Biochemist: A lone isoleucine stands among the arginines and glycines of this site on the Streptomyces terminase small subunit.

The target sequence is: MAGAGRNPRGPGKRLIRDERLRRELELCDRWGIPHSQFRGIGDGTWSERDRAKALAFLEYQRSVCPQCGTRYDDWDHGGDDEEDRYVAVLQKCVGCEVIADKQKELETSGESTHGMKVALVPAAVQAALELARGLHKARHIDD

The starting minibinder, of 91 residues, is: MSELEQALQAIIEEAISEAASQPDKSKYPVSREIVGEEIVDIILDLIDDYADDFESAGLTARMDGLRLNLIDASGRLIESQEVTFPDSMAQ

Predicted structure:
Amino acid sequence: MAGAGRNPRGPGKRLIRDERLRRELELCDRWGIPHSQFRGIGDGTWSERDRAKALAFLEYQRSVCPQCGTRYDDWDHGGDDEEDRYVAVLQKCVGCEVIADKQKELETSGESTHGMKVALVPAAVQAALELARGLHKARHIDD
Amino acid sequence: MSELEQALQAIIEEAISEAASQPDKSKYPVSREIVGEEIVDIILDLIDDYADDFESAGLTARMDGLRLNLIDASGRLIESQEVTFPDSMAQ
Repeated sequence: MAGAGRNPRGPGKRLIRDERLRRELELCDRWGIPHSQFRGIGDGTWSERDRAKALAFLEYQRSVCPQCGTRYDDWDHGGDDEEDRYVAVLQKCVGCEVIADKQKELETSGESTHGMKVALVPAAVQAALELARGLHKARHIDD
Repeated sequence: MSELEQALQAIIEEAISEAASQPDKSKYPVSREIVGEEIVDIILDLIDDYADDFESAGLTARMDGLRLNLIDASGRLIESQEVTFPDSMAQ
């Protein structure tokens, strides 16, 4: 379960404590580049340190629950039953609220929703698309 | 104290040696700032490697720029050394 710290030369336990290094390695993982290139000391060839950092980041990612984003080991205090490292808070996303309202509207409409997806579109873009659709229909009135 | 001073110096010397031994594959001259950042990165790995030893001694090792500091449990600075490296490591 715990993969961090198995290589004493790698950034094992450091990845748990060093948020800046984690963000840098996350960007490197996303862009497919070695950390030495990110730092400006390399030209994109992978050094031994670059590989060790990438493997350590992979192990760190495996130690994190993909559903909630917390580390599995952060919850195990070994007899400390008073302290939670995390608390739940409510955060509202207005975009998700608008999507949910539209989905509920579709579900209650009685119409077929096969192949239908709710998407958020800038209002000006949607207005332009509806104008273009209307002009197309006006030219081809023959249904 | 002399033992702590020697321990910090050993960590710094090992980091400089490791940085100097790795091939530089940059297409451009590497600035002194970038070399310094690489040395600090190696020192942070070494500090992590010795974390249990520092914790057992009641000490925390931290980098402040190019200074490697030892701090006790009360936050007092016990020892401090500046990282210096040869000009030949940078362009």

Structural biologist: Every structure and binding outcome I describe is computed, not measured. Each candidate is compared with the parent sequence, meaning the best binder so far.

Biochemist: What does E38H do to complex formation?

Structural biologist: It is predicted to favour it strongly. Glu38, on the binder's second helix, lies against target Ile41 and forms a salt bridge with target Arg49. Histidine keeps only the isoleucine contact, while binder Glu18 settles against that arginine. A ring may suit this hydrophobic neighbour better than a carboxylate. This becomes the parent sequence.

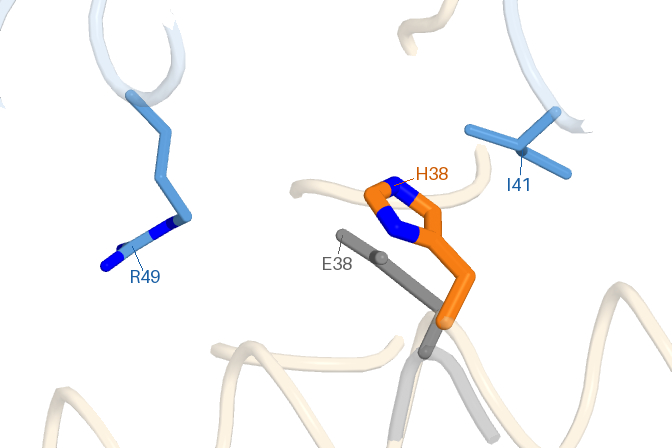
E38H beside target Ile41 and Arg49, with the old side chain gray, the new one orange and target residues blue. Dashes in these pictures mark polar contacts in a single prediction; the text counts only contacts that most of the models share.

Biochemist: Would D45A be a step backward?

Structural biologist: Yes, predicted binding worsens greatly. Binder Asp45, on the second helix, pairs with target Arg14, Arg49 and Lys53. Alanine offers that positive cluster no charge, and no reliable binding arrangement emerges. The aspartate stays.

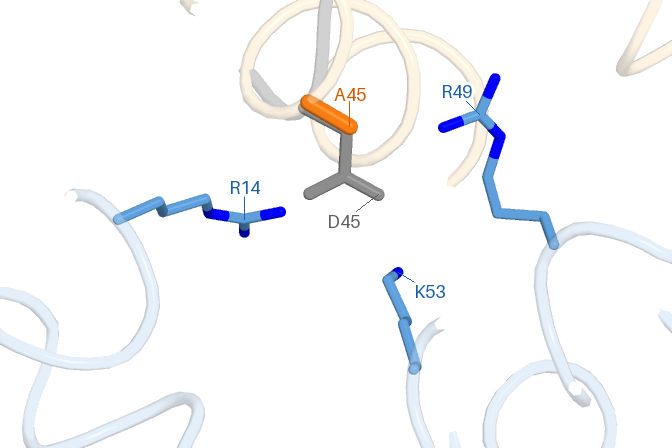
D45A laid onto the parent's pose, with target Arg14, Arg49 and Lys53.

Biochemist: Is D45N an upgrade?

Structural biologist: No, it is a large predicted downgrade, again without a trustworthy pose. Asparagine has nearly aspartate's shape and can form hydrogen bonds, but it is neutral. That suggests the charge itself matters, and binder Asp45 is kept.

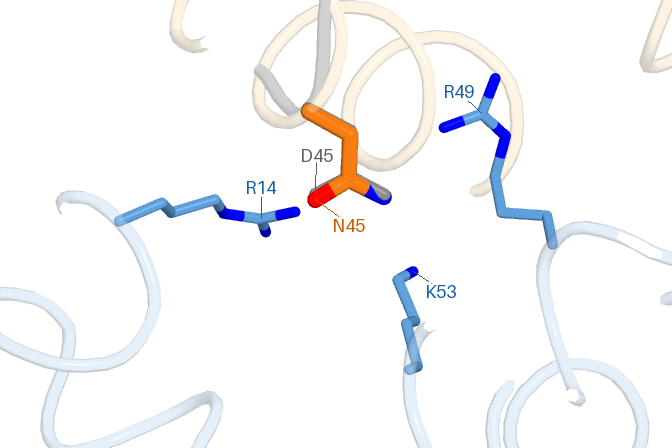
D45N laid onto the parent's pose, with target Arg14, Arg49 and Lys53.

Biochemist: How does P23A affect complex formation?

Structural biologist: It is predicted to favour it. Pro23, on the binder's first helix, grazes target Asp43 and Thr45, whereas alanine grazes target Ile41. Binder Gln22 now rests on that isoleucine and makes a backbone hydrogen bond with target Gly42, which binder Lys25 also meets. Removing proline's constraint may let these neighbours fit the target loop. Ala23 joins the parent sequence.

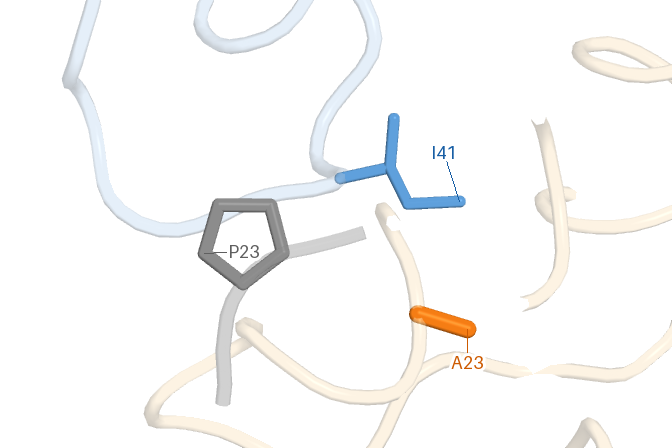
P23A near target Ile41, with the old binder laid onto the new pose.

Biochemist: Would L46E set the binder back?

Structural biologist: No, the prediction is more like standing still. Leu46, on the binder's second helix, only brushes target Arg6 and Arg49. Glutamate forms a salt bridge with the latter, but contacts are traded elsewhere and no net benefit appears. Leucine stays.

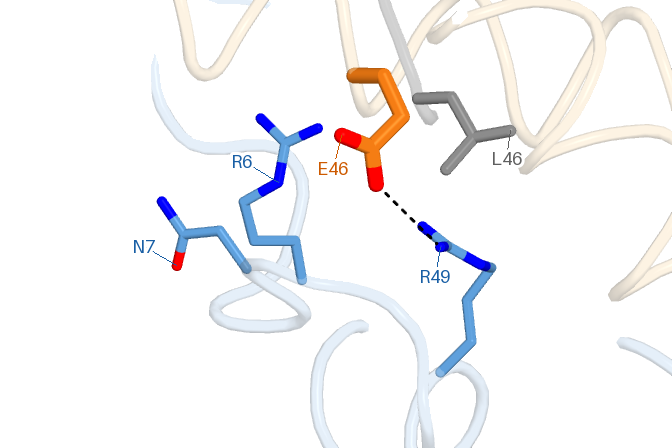
L46E with target Arg6, Asn7 and Arg49.

Biochemist: Is A7D an upgrade over the parent sequence?

Structural biologist: No, a predicted sideways move, and it is dropped. Ala7, on the binder's first helix, hardly reaches target Met1, and aspartate finds no lasting partner.

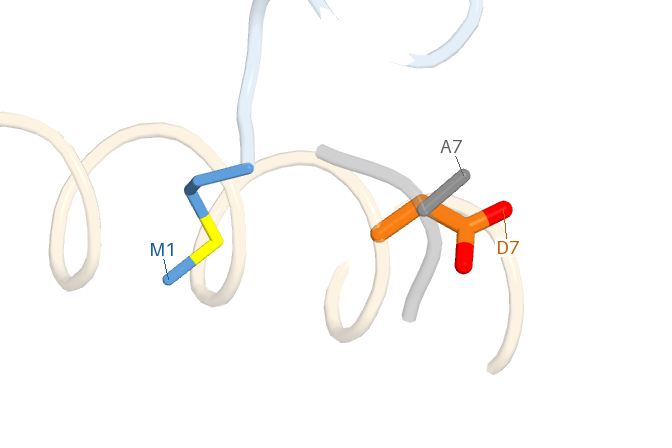
A7D with target Met1.

Biochemist: What does Q22H+H38Y+D53Y do to complex formation?

Structural biologist: The complex is predicted to be favoured. Binder His22 preserves glutamine's contacts with target Ile41 and Gly42. Binder Tyr38 extends beyond target Ile41 to Ser36 and Arg39, and binder Tyr53 rests on target Gly5, which aspartate only skimmed. Binder Asp48 exchanges contacts with target Gly12 and Lys13 for a salt bridge to target Arg17. The broad rings may cover more surface, but no single mutation can be credited. All three enter the parent sequence.

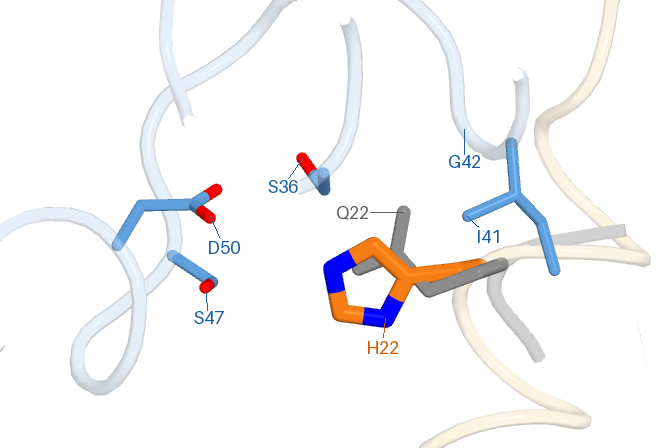
Q22H with target Ser36, Ile41, Gly42, Ser47 and Asp50.

Biochemist: Would E37D+D49T+Y50N be a step backward?

Structural biologist: No, predicted binding holds about level. On the binder's second helix, position 37 still just brushes target Arg39. Thr49 gives up aspartate's hold on the target loop from Arg6 to Arg9, and binder Asn50 loses tyrosine's contact with target Arg6. New contacts from binder Asp48 and Glu55 to target Lys13 may compensate. The parent sequence stands.

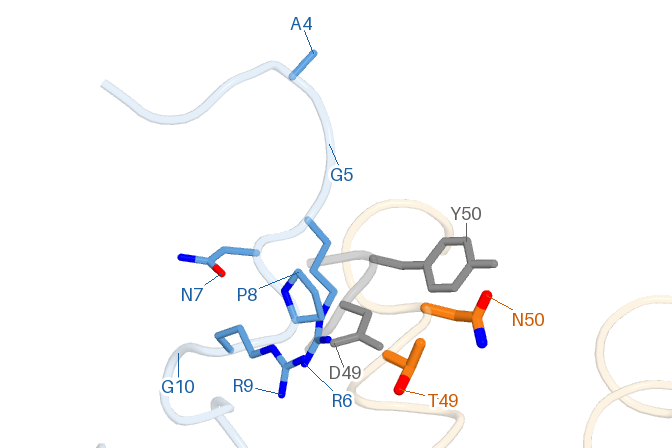
D49T+Y50N with the target stretch from Ala4 to Gly10.

Biochemist: Is L44M an upgrade?

Structural biologist: No, it is modelled as a sideways move. Leucine and methionine both lie against target Arg14 from the binder's second helix, probably offering similar nonpolar surface. Leucine stays.

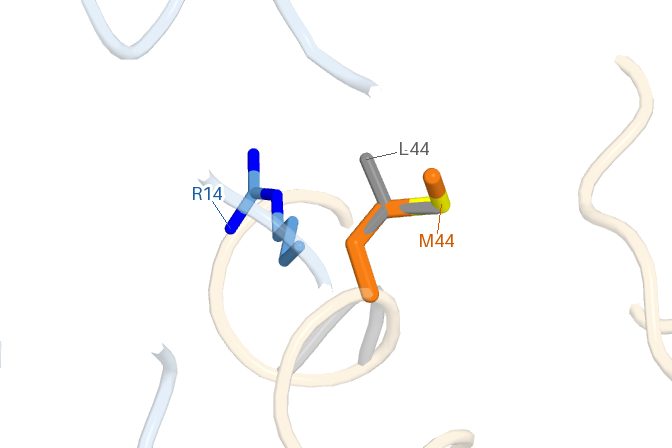
L44M with target Arg14.

Biochemist: What is the effect of D52N on complex formation?

Structural biologist: It is predicted to leave it essentially unaffected. Binder Asp52 scarcely meets target Asn7, while asparagine hydrogen-bonds to target Arg9. Such a bond may merely replace one to water. The mutation is not kept.

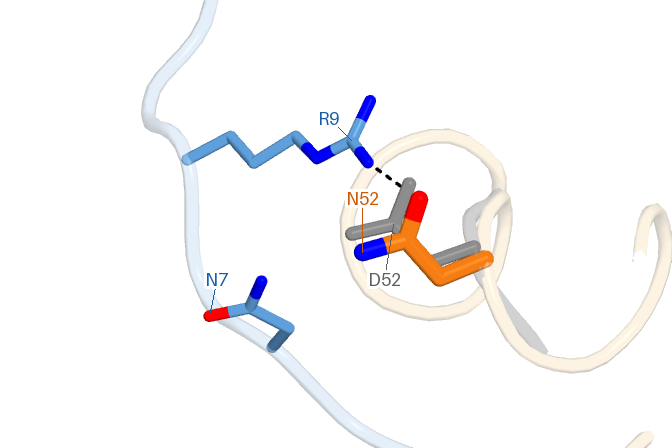
D52N with target Asn7 and Arg9.

Biochemist: Would L46G be a step backward?

Structural biologist: No, predicted binding stands still. Glycine loses leucine's glancing contacts with target Arg6 and Arg49, which apparently contribute little. The parent sequence is unchanged.

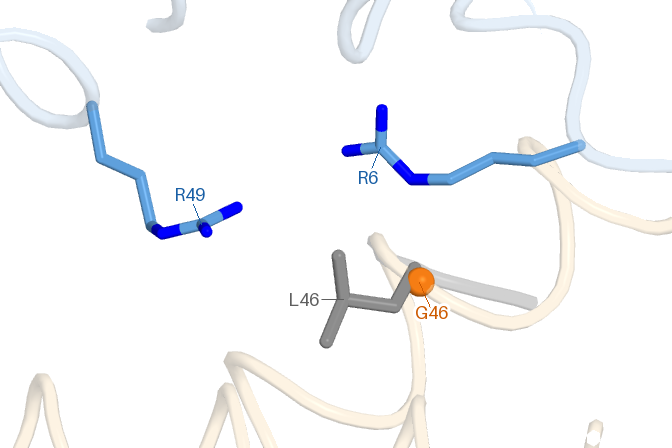
L46G with target Arg6 and Arg49.

Biochemist: Is E14V+K25L+S26R an upgrade?

Structural biologist: No, it is a predicted downgrade. On the binder's first helix, Val14 loses glutamate's salt bridge with target Arg6, and Leu25 retains little of lysine's contact with target Gly42 and Asp43. In the following binder loop, Arg26 leans on target Ile41, where serine bonded to the target Gly42 backbone. Binder His22 loses its backbone bond too. These polar losses could explain the result, though the blame cannot be apportioned. None is kept.

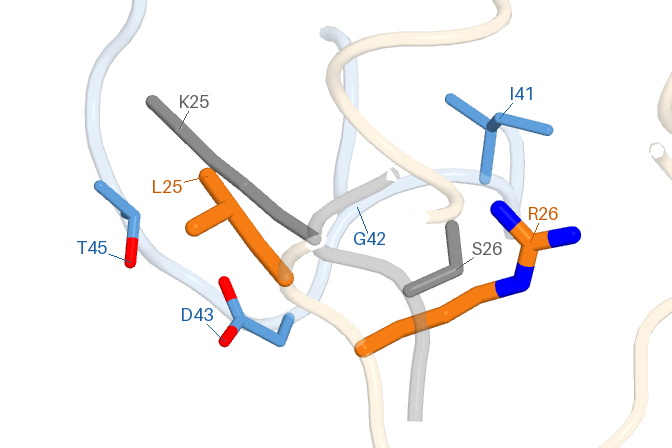
K25L+S26R with target Ile41, Gly42, Asp43 and Thr45.

Biochemist: How does K25R+E37Y+L46Y affect complex formation?

Structural biologist: It is predicted to disfavour it. Binder Arg25 gains a salt bridge with target Asp43 but leaves target Gly42, and both tyrosines make only marginal contact. Salt bridges from binder Glu14 to target Arg6 and from binder Asp48 to target Arg17 disappear, perhaps outweighing the gain. The candidate is set aside.

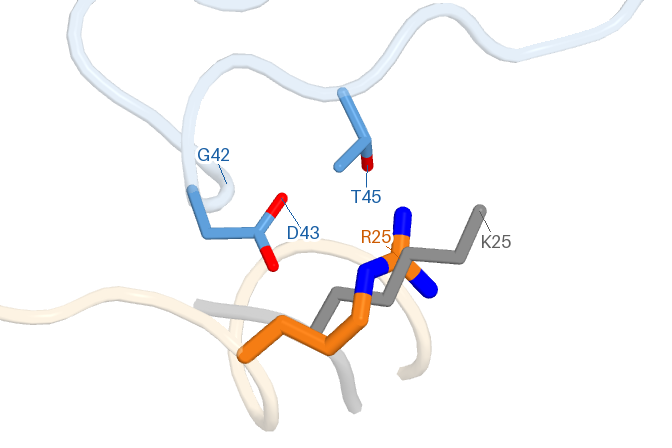
K25R with target Gly42, Asp43 and Thr45.

Biochemist: Would L44Y set the binder back?

Structural biologist: No, expected binding is about the same. Tyrosine lies against target Arg14 as leucine and methionine do, so the position seems to accept various bulky side chains. Leucine remains.

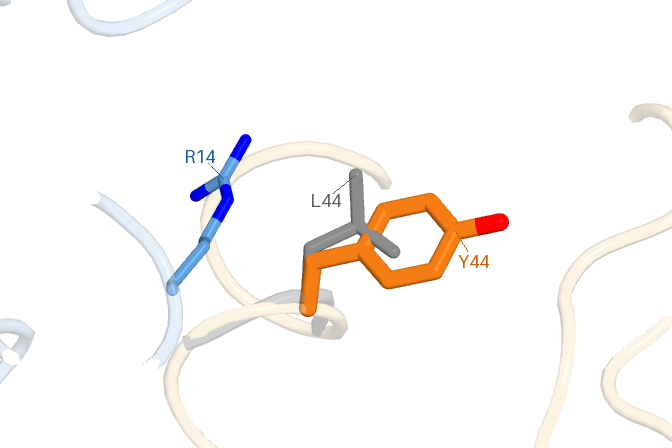
L44Y with target Arg14.

Biochemist: Is D41K an upgrade?

Structural biologist: No, a computed downgrade. Asp41, on the binder's second helix, forms salt bridges with target Arg14, Arg39 and Lys53. Lysine instead bonds to the backbone of target Arg39 and Gly40 and touches target Ile41, and the binder shifts. Repulsion from the positive cluster is a likely cause. The aspartate stays.

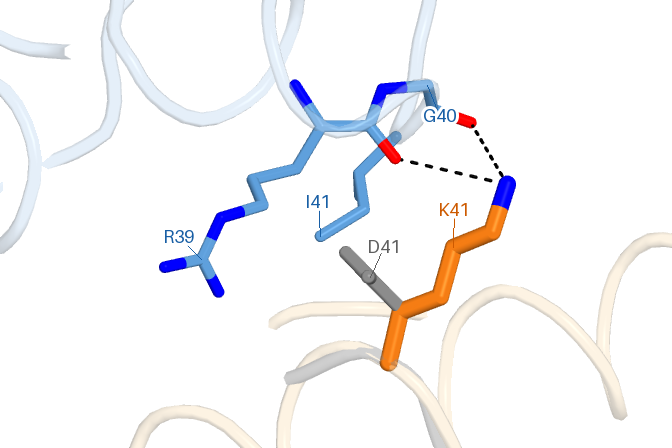
D41K with target Arg39, Gly40 and Ile41, the old binder laid onto the new pose.

Biochemist: What does E37T do to complex formation?

Structural biologist: It is predicted to make little difference. Threonine, like glutamate, only skims target Arg39, and it is not adopted.

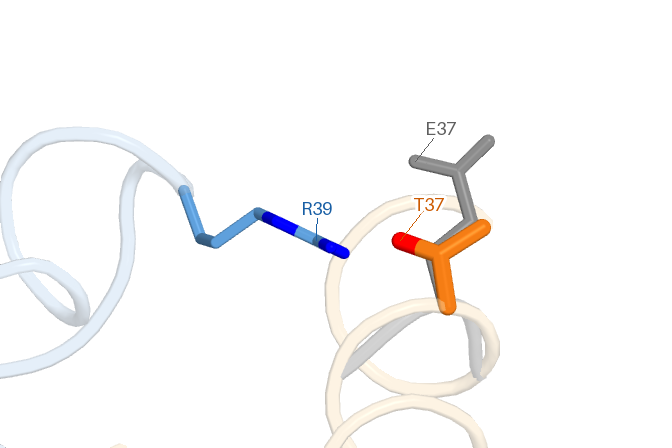
E37T with target Arg39.

Biochemist: Would Y38D+L44E+E79L be a step backward?

Structural biologist: Yes, predicted binding worsens, despite new salt bridges from binder Asp38 to target Arg39 and from binder Glu44 to target Arg17. Binder position 38 still meets target Ile41 but loses target Ser36, while position 79, on a binder strand, has no stable contact either way. Losing the ring is a plausible cause, consistent with E38H, but this candidate does not isolate it. The parent sequence is retained.

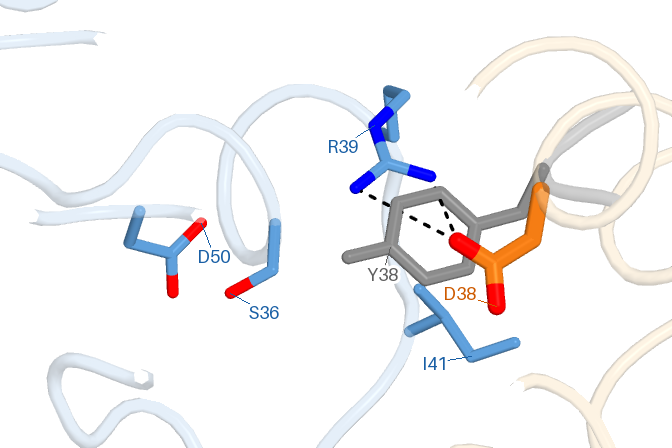
Y38D with target Ser36, Arg39, Ile41 and Asp50.

Biochemist: Which candidate ranks best overall?

Structural biologist: The one carrying Q22H+P23A+E38Y+D53Y relative to the start. It has a confidently modelled interface and is predicted to bind far better than the starting binder.

Its sequence is: MSELEQALQAIIEEAISEAASHADKSKYPVSREIVGEYIVDIILDLIDDYADYFESAGLTARMDGLRLNLIDASGRLIESQEVTFPDSMAQ

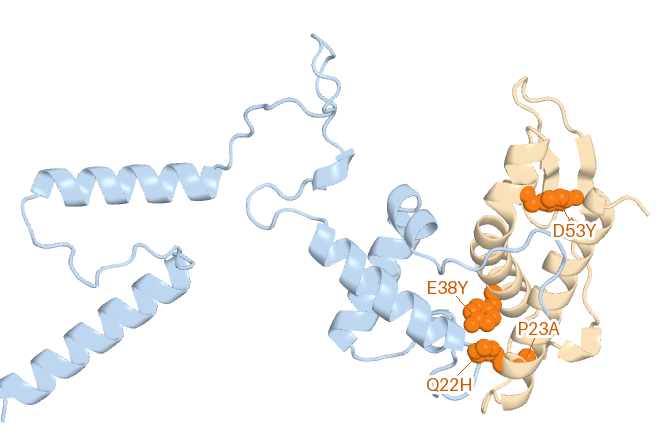
The final complex, with the target pale blue, the binder pale orange and side chains that differ from the start as orange spheres.

Biochemist: So what does this target want from a binder?

Structural biologist: The predictions favour an acidic helix face, with binder Asp41 and Asp45 meeting the cluster of target Arg14, Arg39, Arg49 and Lys53. They also favour a ring at binder position 38 against target Ile41, and alanine over proline at 23, with binder residues 22, 25 and 26 fitting around target Gly42. Binder Glu14, Glu18 and Asp48 add salt bridges whose individual worth is untested.

Binder positions 7, 37, 44, 46 and 52 tolerate the single mutations tried, without gain. The predictions argue against neutralising position 45 or reversing the charge at 41 and, less certainly, against trading the ring at 38 for an acid, even when that creates a salt bridge.